The target is an ester cyclase.

Target sequence: MRYNHANRKKKSLIRRFVQEVQNQHELQRVGEFMDTQMIDHFYDAQGMPQPNDAVEAFKKFYSGMLAAFPDLTVTIHDIITEGEKVVTYKTFHGTHQGTFKGFPPSGRKISVDVIDIFRLENGKFVEHWAVVDWMSLMQQIGAISQPEL

Starting nanobody sequence: QVQLVESGGGLVQPGGSLRLSCAASGFTLSFLSFAWFRQAPGKEREGVSWLLTRAGLITYVDSVKDRFTISRHNANNTVYLQMNMLKPEDTAIYYCAAFTGVYIDRYGRPEYYWGQGTQVTVSS

In silico complex, binder last:
Amino acid sequence: MRYNHANRKKKSLIRRFVQEVQNQHELQRVGEFMDTQMIDHFYDAQGMPQPNDAVEAFKKFYSGMLAAFPDLTVTIHDIITEGEKVVTYKTFHGTHQGTFKGFPPSGRKISVDVIDIFRLENGKFVEHWAVVDWMSLMQQIGAISQPEL
Amino acid sequence: QVQLVESGGGLVQPGGSLRLSCAASGFTLSFLSFAWFRQAPGKEREGVSWLLTRAGLITYVDSVKDRFTISRHNANNTVYLQMNMLKPEDTAIYYCAAFTGVYIDRYGRPEYYWGQGTQVTVSS
């Protein structure tokens, strides 16, 4: 039988990160949640090198997202824990008001599903994986065509 | 409750300038993020500029970039929108808005606090 208090602590940490950092945009507080040496497979999956400082890399990435989507928010649908890992199923919401990946603002609202997996150690994120529905995002802002049926 | 009062609107010729003010009360300026929105006749309200306080970011829609500047003065709890090189298409009611991200509806929308609006008219 798993210990409920250990799982509640992991879920609470993730909920605080989403609320305080991702929704309230307190980017100066990322280091309270994330180890500077966190291994982020998000970069590997995109063919990019690991950053030297994961906290600063997240701040830079999220600042870029906020520049394009100033009202960016996150709703959590589910949080699943197993061992040291926490999985979140989330939707990111926003309005395309700034240049994103070279595409000028469309003014369109976006709703993008994301799955994040964090491994936790000593109350901090130390490893991360993500699946982001980039195709849907790019279609929603009009940067690529919807597939014809 | 947060109250926002806009001022500084008026009639101006194309190429002219106006400075809009948004006086905030009921909250400290240091916790609120601010936006300027505008609504032209017969159109939906659209965002113009954002001052994302906790993120430390300022953004603008492309159509006003390099012409409009958002700023704030914490000492008098006021947010400004300096509008230069005004064009007839800038004619609208301008609204100041504030939000925190603490309250988000089921569609992911943050709760906004709105001012009453100030009219800006750009015509020859």
């Amino acid at each position: 039988m798993r210990y409920n208090h250990a799982n509640r602590k992991k879920k609470s940490l993730i909920r605080r990160f989403v609320q305080e950092v991702q929704n309230q945009h307190e980017l100066q507080r990322v280091g309270e949640f994330m180890d500077t040496q966190m291994i982020d497979h998000f970069y590997d999956a995109q063919g990019m090198p690991q950053p030297n400082d994961a906290v600063e890399a997240f701040k830079k990435f999220y600042s870029g997202m906020l520049a394009a989507f100033p009202d960016l928010t996150v709703t959590i649908h589910d949080i699943i824990t197993e061992g040291e890992k926490v999985v979140t199923y989330k939707t990111f919401h926003g309005t395309h008001q700034g240049t994103f990946k070279g595409f000028p603002p469309s003014g369109r609202k976006i709703s993008v599903d994301v799955i994040d997996i964090f491994r936790l150690e000593n109350g901090k994120f130390v490893e991360h994986w993500a699946v982001v529905d980039w195709m849907s995002l790019m279609q929603q802002i009009g940067a690529i065509s919807q597939p014809e049926l | 409750q947060v109250q926002l009062v806009e001022s500084g609107g008026g009639l101006v010729q194309p190429g002219g300038s106006l400075r809009l003010s948004c006086a905030a009360s009921g909250f400290t300026l240091s916790f609120l993020s601010f936006a300027w929105f505008r609504q032209a006749p017969g159109k939906e309200r659209e965002g113009v500029s954002w001052l994302l306080t906790r993120a430390g970011l300022i953004t603008y829609v492309d159509s006003v970039k390099d012409r409009f500047t958002i700023s704030r003065h914490n000492a008098n709890n006021t947010v400004y929108l300096q509008m230069n090189m005004l064009k007839p298409e800038d004619t609208a009611i301008y609204y100041c808005a504030a939000f925190t991200g603490v309250y988000i509806d089921r569609y992911g929308r943050p709760e906004y606090y709105w001012g009453q609006g100030t009219q800006v008219t750009v015509s020859s």

Nothing here has been measured: all structures and effects on binding are computed predictions.

With L52Y, the binder is expected to bind far less tightly. Its Leu52 (numbered sequentially along the chain, like all residues here) lies in CDR2 and rests against the target's Leu66 and Pro70. With tyrosine there, the binder cannot be placed reliably on the target. This nonpolar patch probably suits leucine but lacks room for a longer, hydroxyl-tipped ring. The starting design remains the incumbent, the best so far and the basis for the next edit.

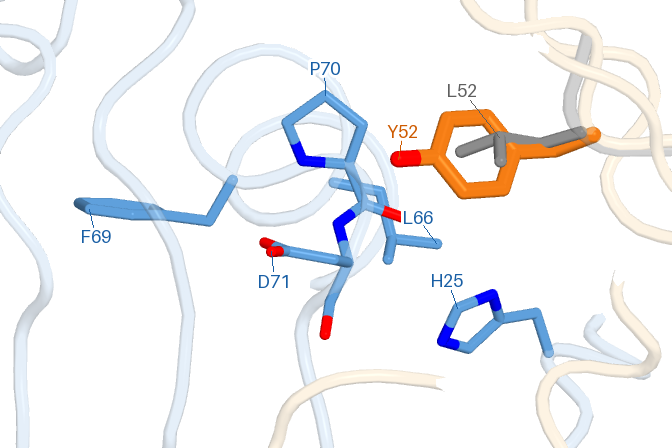
L52Y is laid onto the earlier pose, with the old side chain gray, the new one orange and target residues His25, Leu66, Phe69, Pro70 and Asp71 blue. Each close-up shows one of several predicted models, with close polar atoms joined by dashes; the description keeps to bonds found in a majority of the models.

Under T59R, the predicted interface with the target becomes much weaker. Thr59 of CDR2 sits against the target's Ala67, on a helix, whereas the arginine variant has no dependable pose. A close approach to so small a residue may leave little space for a long, charged side chain. The incumbent stands.

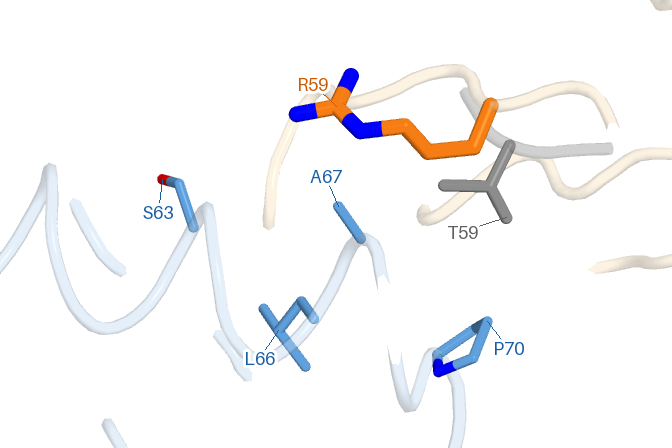
T59R is shown with target residues Ser63, Leu66, Ala67 and Pro70.

Here V102P raises predicted binding. Val102 of CDR3 lies against the target's Gln24 and hydrogen-bonds through its backbone to Gln19. Proline keeps that bond and leans on the target's Thr73 instead. Elsewhere, the binder's Phe99 meets target Pro70 and Asp71, and its Tyr112 gains a hydrogen bond to Asp71. In exchange, binder Ile104 leaves Thr73, and binder Tyr107 loses a backbone hydrogen bond to target His93. Proline restricts the backbone, so it may favor a loop shape that fits better overall. This variant becomes the incumbent.

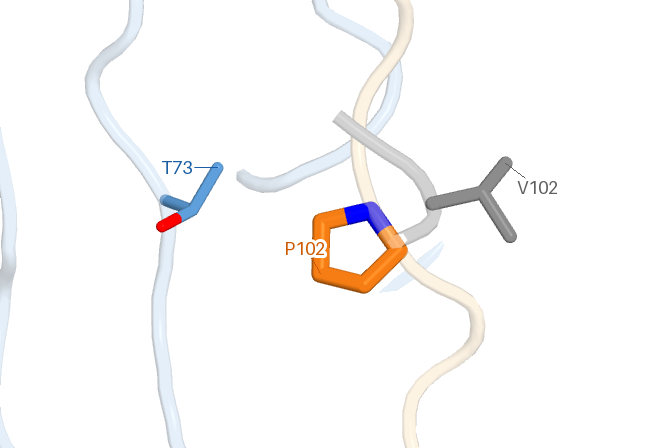
V102P is shown beside target Thr73, with the old binder laid onto the new pose.

With R109N, the binder is expected to bind much less tightly. Arg109 of CDR3 lies against His93 on a target strand, and no convincing complex emerges with asparagine. The shorter, neutral side chain plausibly lacks the reach and flat guanidinium surface that arginine offers a histidine ring. Arg109 is retained.

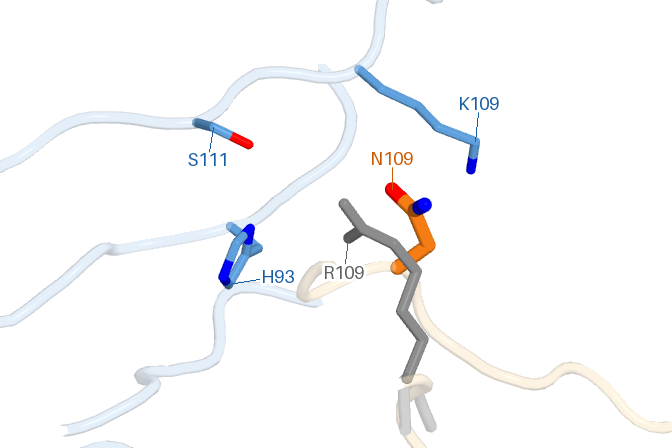
R109N is laid onto the earlier pose, near target His93, Lys109 and Ser111.

Under Y112S, the modelled interface becomes far weaker. Tyr112 of CDR3 both touches the target's Asp71 and hydrogen-bonds to it, while the serine variant cannot be positioned with confidence. Serine also has a hydroxyl, but without the ring it probably can neither reach as far nor cover the same surface. The edit is dropped.

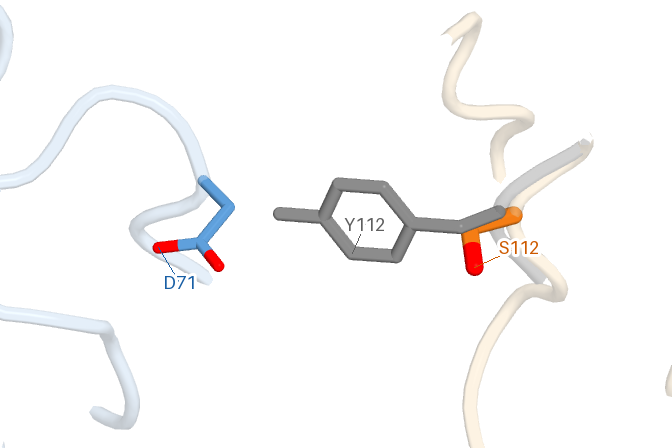
Y112S is laid onto the earlier pose, beside target Asp71.

Here I104F keeps predicted binding roughly steady. In the incumbent, Ile104 of CDR3 nestles among the target's Arg15, Val18, Gln19 and Ile76, with a backbone hydrogen bond to Gln19. Phenylalanine only grazes Gln19, but backbone hydrogen bonds appear from binder Pro102 to target Gln24 and from binder Gly108 to target Thr75. These may offset the lost packing. With no clear gain, the incumbent keeps isoleucine.

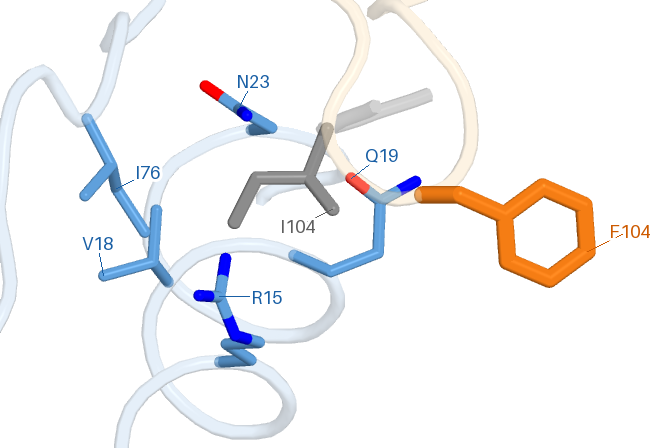
I104F is shown with target Arg15, Val18, Gln19, Asn23 and Ile76.

With I104L, the binder is expected to bind about as tightly as the incumbent. Leucine matches isoleucine in size but branches farther from the backbone, and it too gives up the packing, merely brushing the target's Gln19. The backbone hydrogen bond from binder Gly108 to target Thr75 appears again, suggesting that the loop can adjust around different hydrophobic side chains. The incumbent is unchanged.

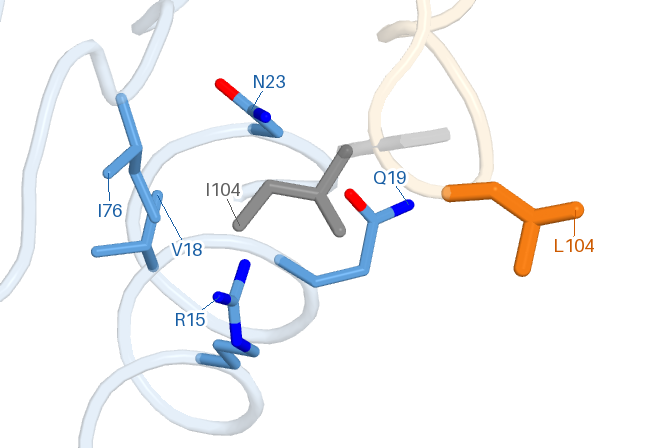
I104L is shown with target Arg15, Val18, Gln19, Asn23 and Ile76.

Under G101D, the interface is predicted to become much weaker. The incumbent's Gly101, in CDR3, makes a backbone hydrogen bond to the target's Gln24, and with aspartate no trustworthy pose is found. A likely difficulty is the charge, since a carboxylate is costly to withdraw from water unless suitable partners receive it. The edit is not kept.

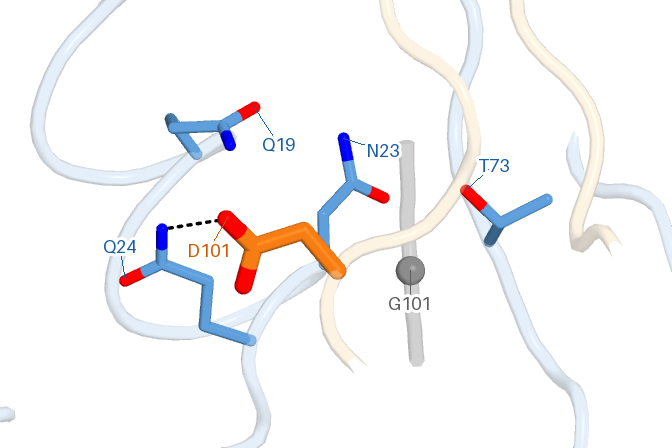
G101D is shown with target Gln19, Asn23, Gln24 and Thr73.

Here R54Q sharply lowers predicted binding. Arg54 of CDR2 lies along the target's Gln24 and Glu26, hydrogen-bonding to the former and forming a salt bridge with the latter. The glutamine variant has no well-defined placement. Because glutamine can still form hydrogen bonds, the loss of positive charge or of reach near Glu26 is the likelier cause. The incumbent stands.

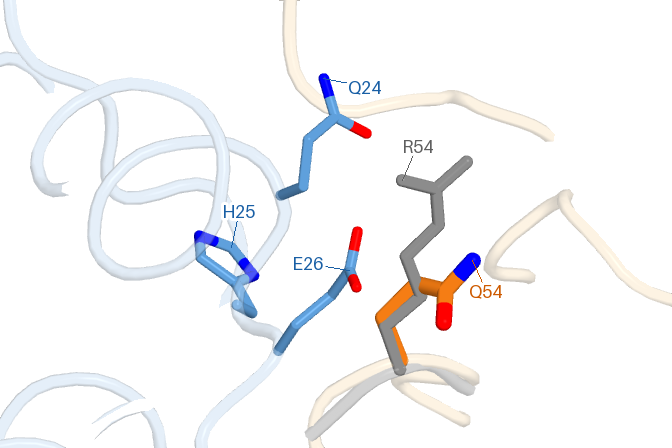
R54Q is shown with target Gln24, His25 and Glu26.

With F99M, the binder is expected to bind far less tightly. Phe99 of CDR3 covers Pro70 and Asp71 in a target loop, contacts that arrived with V102P. Methionine leaves the binder's position uncertain. Aromatic rings often stack well against proline, and a flexible chain, though hydrophobic, seems a poor substitute for that flat face. Phe99 stays.

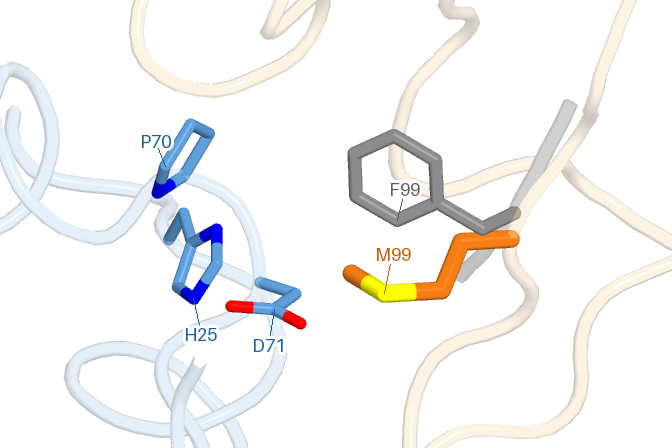
F99M is shown with target His25, Pro70 and Asp71.

Under D105S, the computed interface becomes much weaker. Neither the incumbent's Asp105, in CDR3, nor its serine replacement holds a persistent contact with the target. Binder Tyr103 gains contact with target Gln24 while binder Ala55 loses contact with target Leu27, but these shifts do not explain so large a drop. The incumbent keeps aspartate.

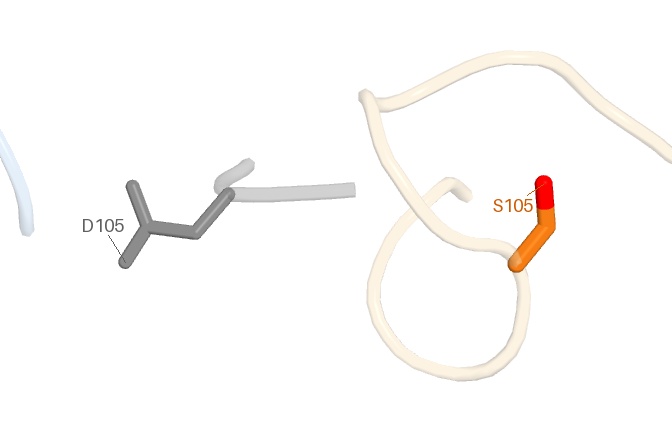
D105S is shown with the old binder laid onto the new pose and no target residue near enough to draw.

Here D105E keeps predicted binding about level. Glutamate likewise makes no lasting contact with the target, and nothing is gained or lost elsewhere. Set beside the serine variant, this suggests that negative charge matters more than side-chain length, perhaps through loop shape or a longer-range attraction to the target's Arg15. The incumbent is not displaced.

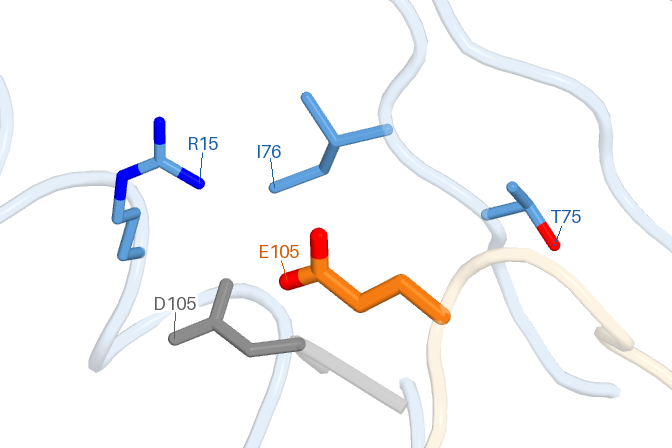
D105E is shown near target Arg15, Thr75 and Ile76, with the old binder laid onto the new pose.

With F99S, the binder is expected to bind much less tightly. The edit removes the ring that covers the target's Pro70 and Asp71, and no reliable pose remains. Small, polar serine and larger, nonpolar methionine both fare badly, which points to a need for the shape of the aromatic ring. Phe99 is again retained.

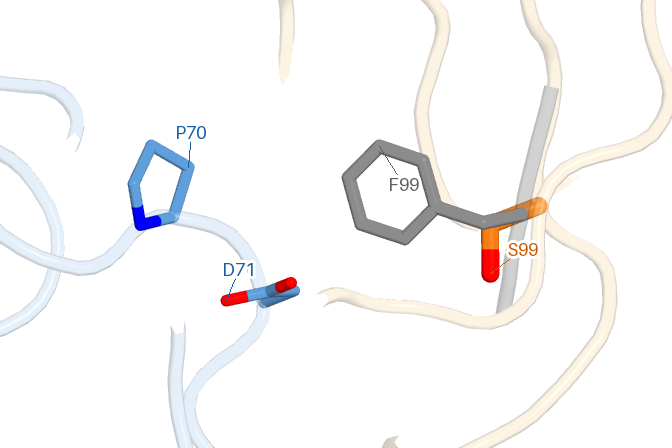
F99S is laid onto the earlier pose, beside target Pro70 and Asp71.

Under G101N, the predicted interface becomes far stronger. In place of glycine's backbone hydrogen bond to target Gln24, asparagine bonds to the backbone of target Asn23 and Leu72 and rests against Thr73. Its neighbors adjust too: binder Pro102 gains a backbone hydrogen bond to Asn23, while binder Ile104 meets Asn23 and pairs backbone to backbone with target Ile76. Contact is lost between binder Ala55 and target Leu27, and between Pro102 and Thr73.

The amide appears to bridge separate stretches of the target chain. Aspartate is nearly the same size but is charged and cannot donate hydrogen bonds from its side chain, which may explain the opposite outcomes. This variant, carrying V102P and G101N, becomes the incumbent.

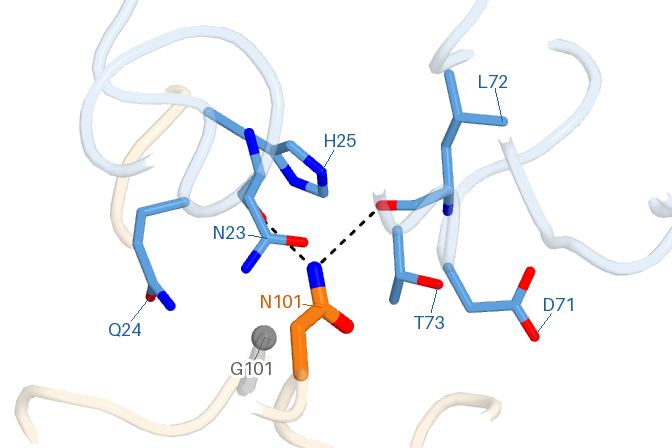
G101N is shown with target Asn23, Gln24, His25, Asp71, Leu72 and Thr73.

Here R54K keeps modelled binding essentially steady. Lysine preserves the hydrogen bond to target Gln24 and the packing along Gln24 and Glu26. The salt bridge is no longer seen, nor is a contact between the binder's framework Phe37 and target Gln97. Given the glutamine result, a long, positive side chain seems to matter more than that particular salt bridge. The incumbent keeps arginine.

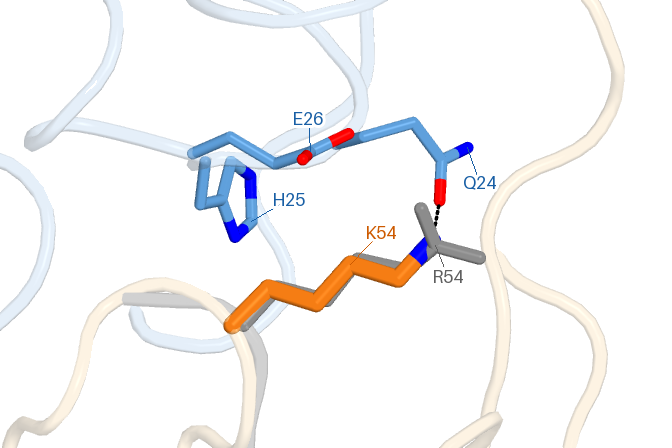
R54K is shown with target Gln24, His25 and Glu26.

With L57V, the binder is expected to bind less tightly. Leu57 of CDR2 presses against Leu66 on a target helix, whereas valine only skims the target's Ser63. Both side chains are nonpolar, so valine is probably just too short to maintain the hydrophobic contact. The edit is dropped.

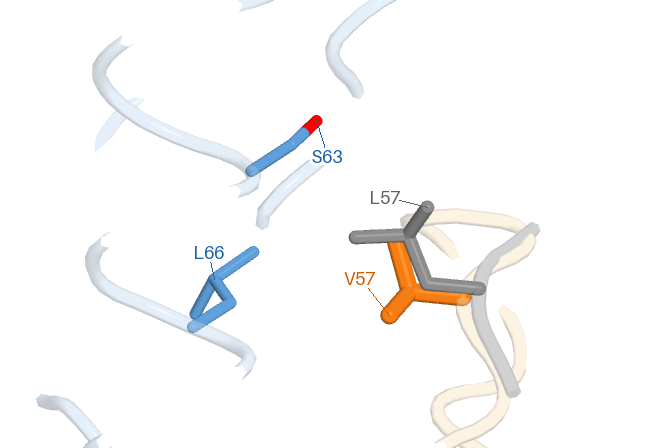
L57V is shown with target Ser63 and Leu66.

Under P102N, the predicted interface becomes weaker. The binder's Pro102 makes a backbone hydrogen bond to target Asn23, while asparagine has only a glancing contact with target Gln24. Binder Asn101 gains packing against Asn23 and a hydrogen bond to target His25, and binder Tyr107 regains its backbone bond to target His93. However, binder Ile104 loses its hold on the target's Val18 and Gln19 and its backbone pairing with Ile76. Proline's rigidity may therefore help to seat Ile104. The incumbent stands.

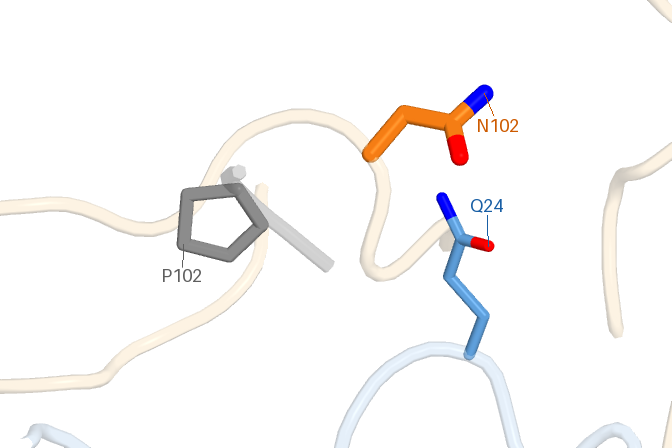
P102N is shown beside target Gln24, with the old binder laid onto the new pose.

The best design overall carries V102P and G101N. It is predicted to bind far better than the starting nanobody, and its interface is modelled with confidence.

Final sequence: QVQLVESGGGLVQPGGSLRLSCAASGFTLSFLSFAWFRQAPGKEREGVSWLLTRAGLITYVDSVKDRFTISRHNANNTVYLQMNMLKPEDTAIYYCAAFTNPYIDRYGRPEYYWGQGTQVTVSS

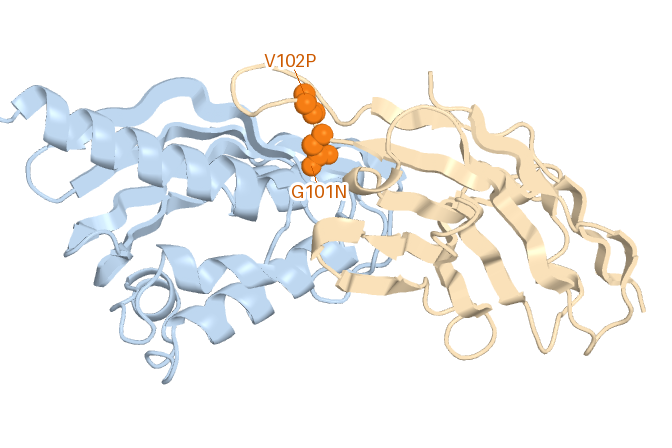
The whole final complex is shown with the target pale blue, the binder pale orange and the side chains from G101N and V102P as orange spheres.

Against this target, the predictions favor a CDR3 with a neutral amide at position 101, able to bond to the backbone of target Asn23 and Leu72, followed by proline at 102. They favor aromatic rings at binder positions 99 and 112, with phenylalanine over the target's Pro70 and Asp71 and tyrosine bonding to Asp71. Position 109 prefers arginine, which in the final complex lies against target His93 and Lys109 and hydrogen-bonds to Ser111 and the backbone of Gly94 and Ile110. Binder position 105 accepts either acidic residue, and its aspartate forms a salt bridge with target Arg15 in the final design. Position 104 is more forgiving, taking isoleucine, leucine or phenylalanine about equally well.

In CDR2, the predictions favor leucines at 52 and 57 against the nonpolar patch around target Leu66, a compact threonine at 59 against target Ala67, and arginine or lysine at 54 beside target Gln24 and Glu26. The binder's Phe37, Trp50 and Ala55 also meet the target, though no variant probes them. The changes to avoid in the binder, on these predictions, are added bulk at 52 or 59, shorter side chains at 57 or 109, loss of the rings at 99 or 112, loss of charge at 54 or 105, a negative charge at 101, and giving up the proline at 102.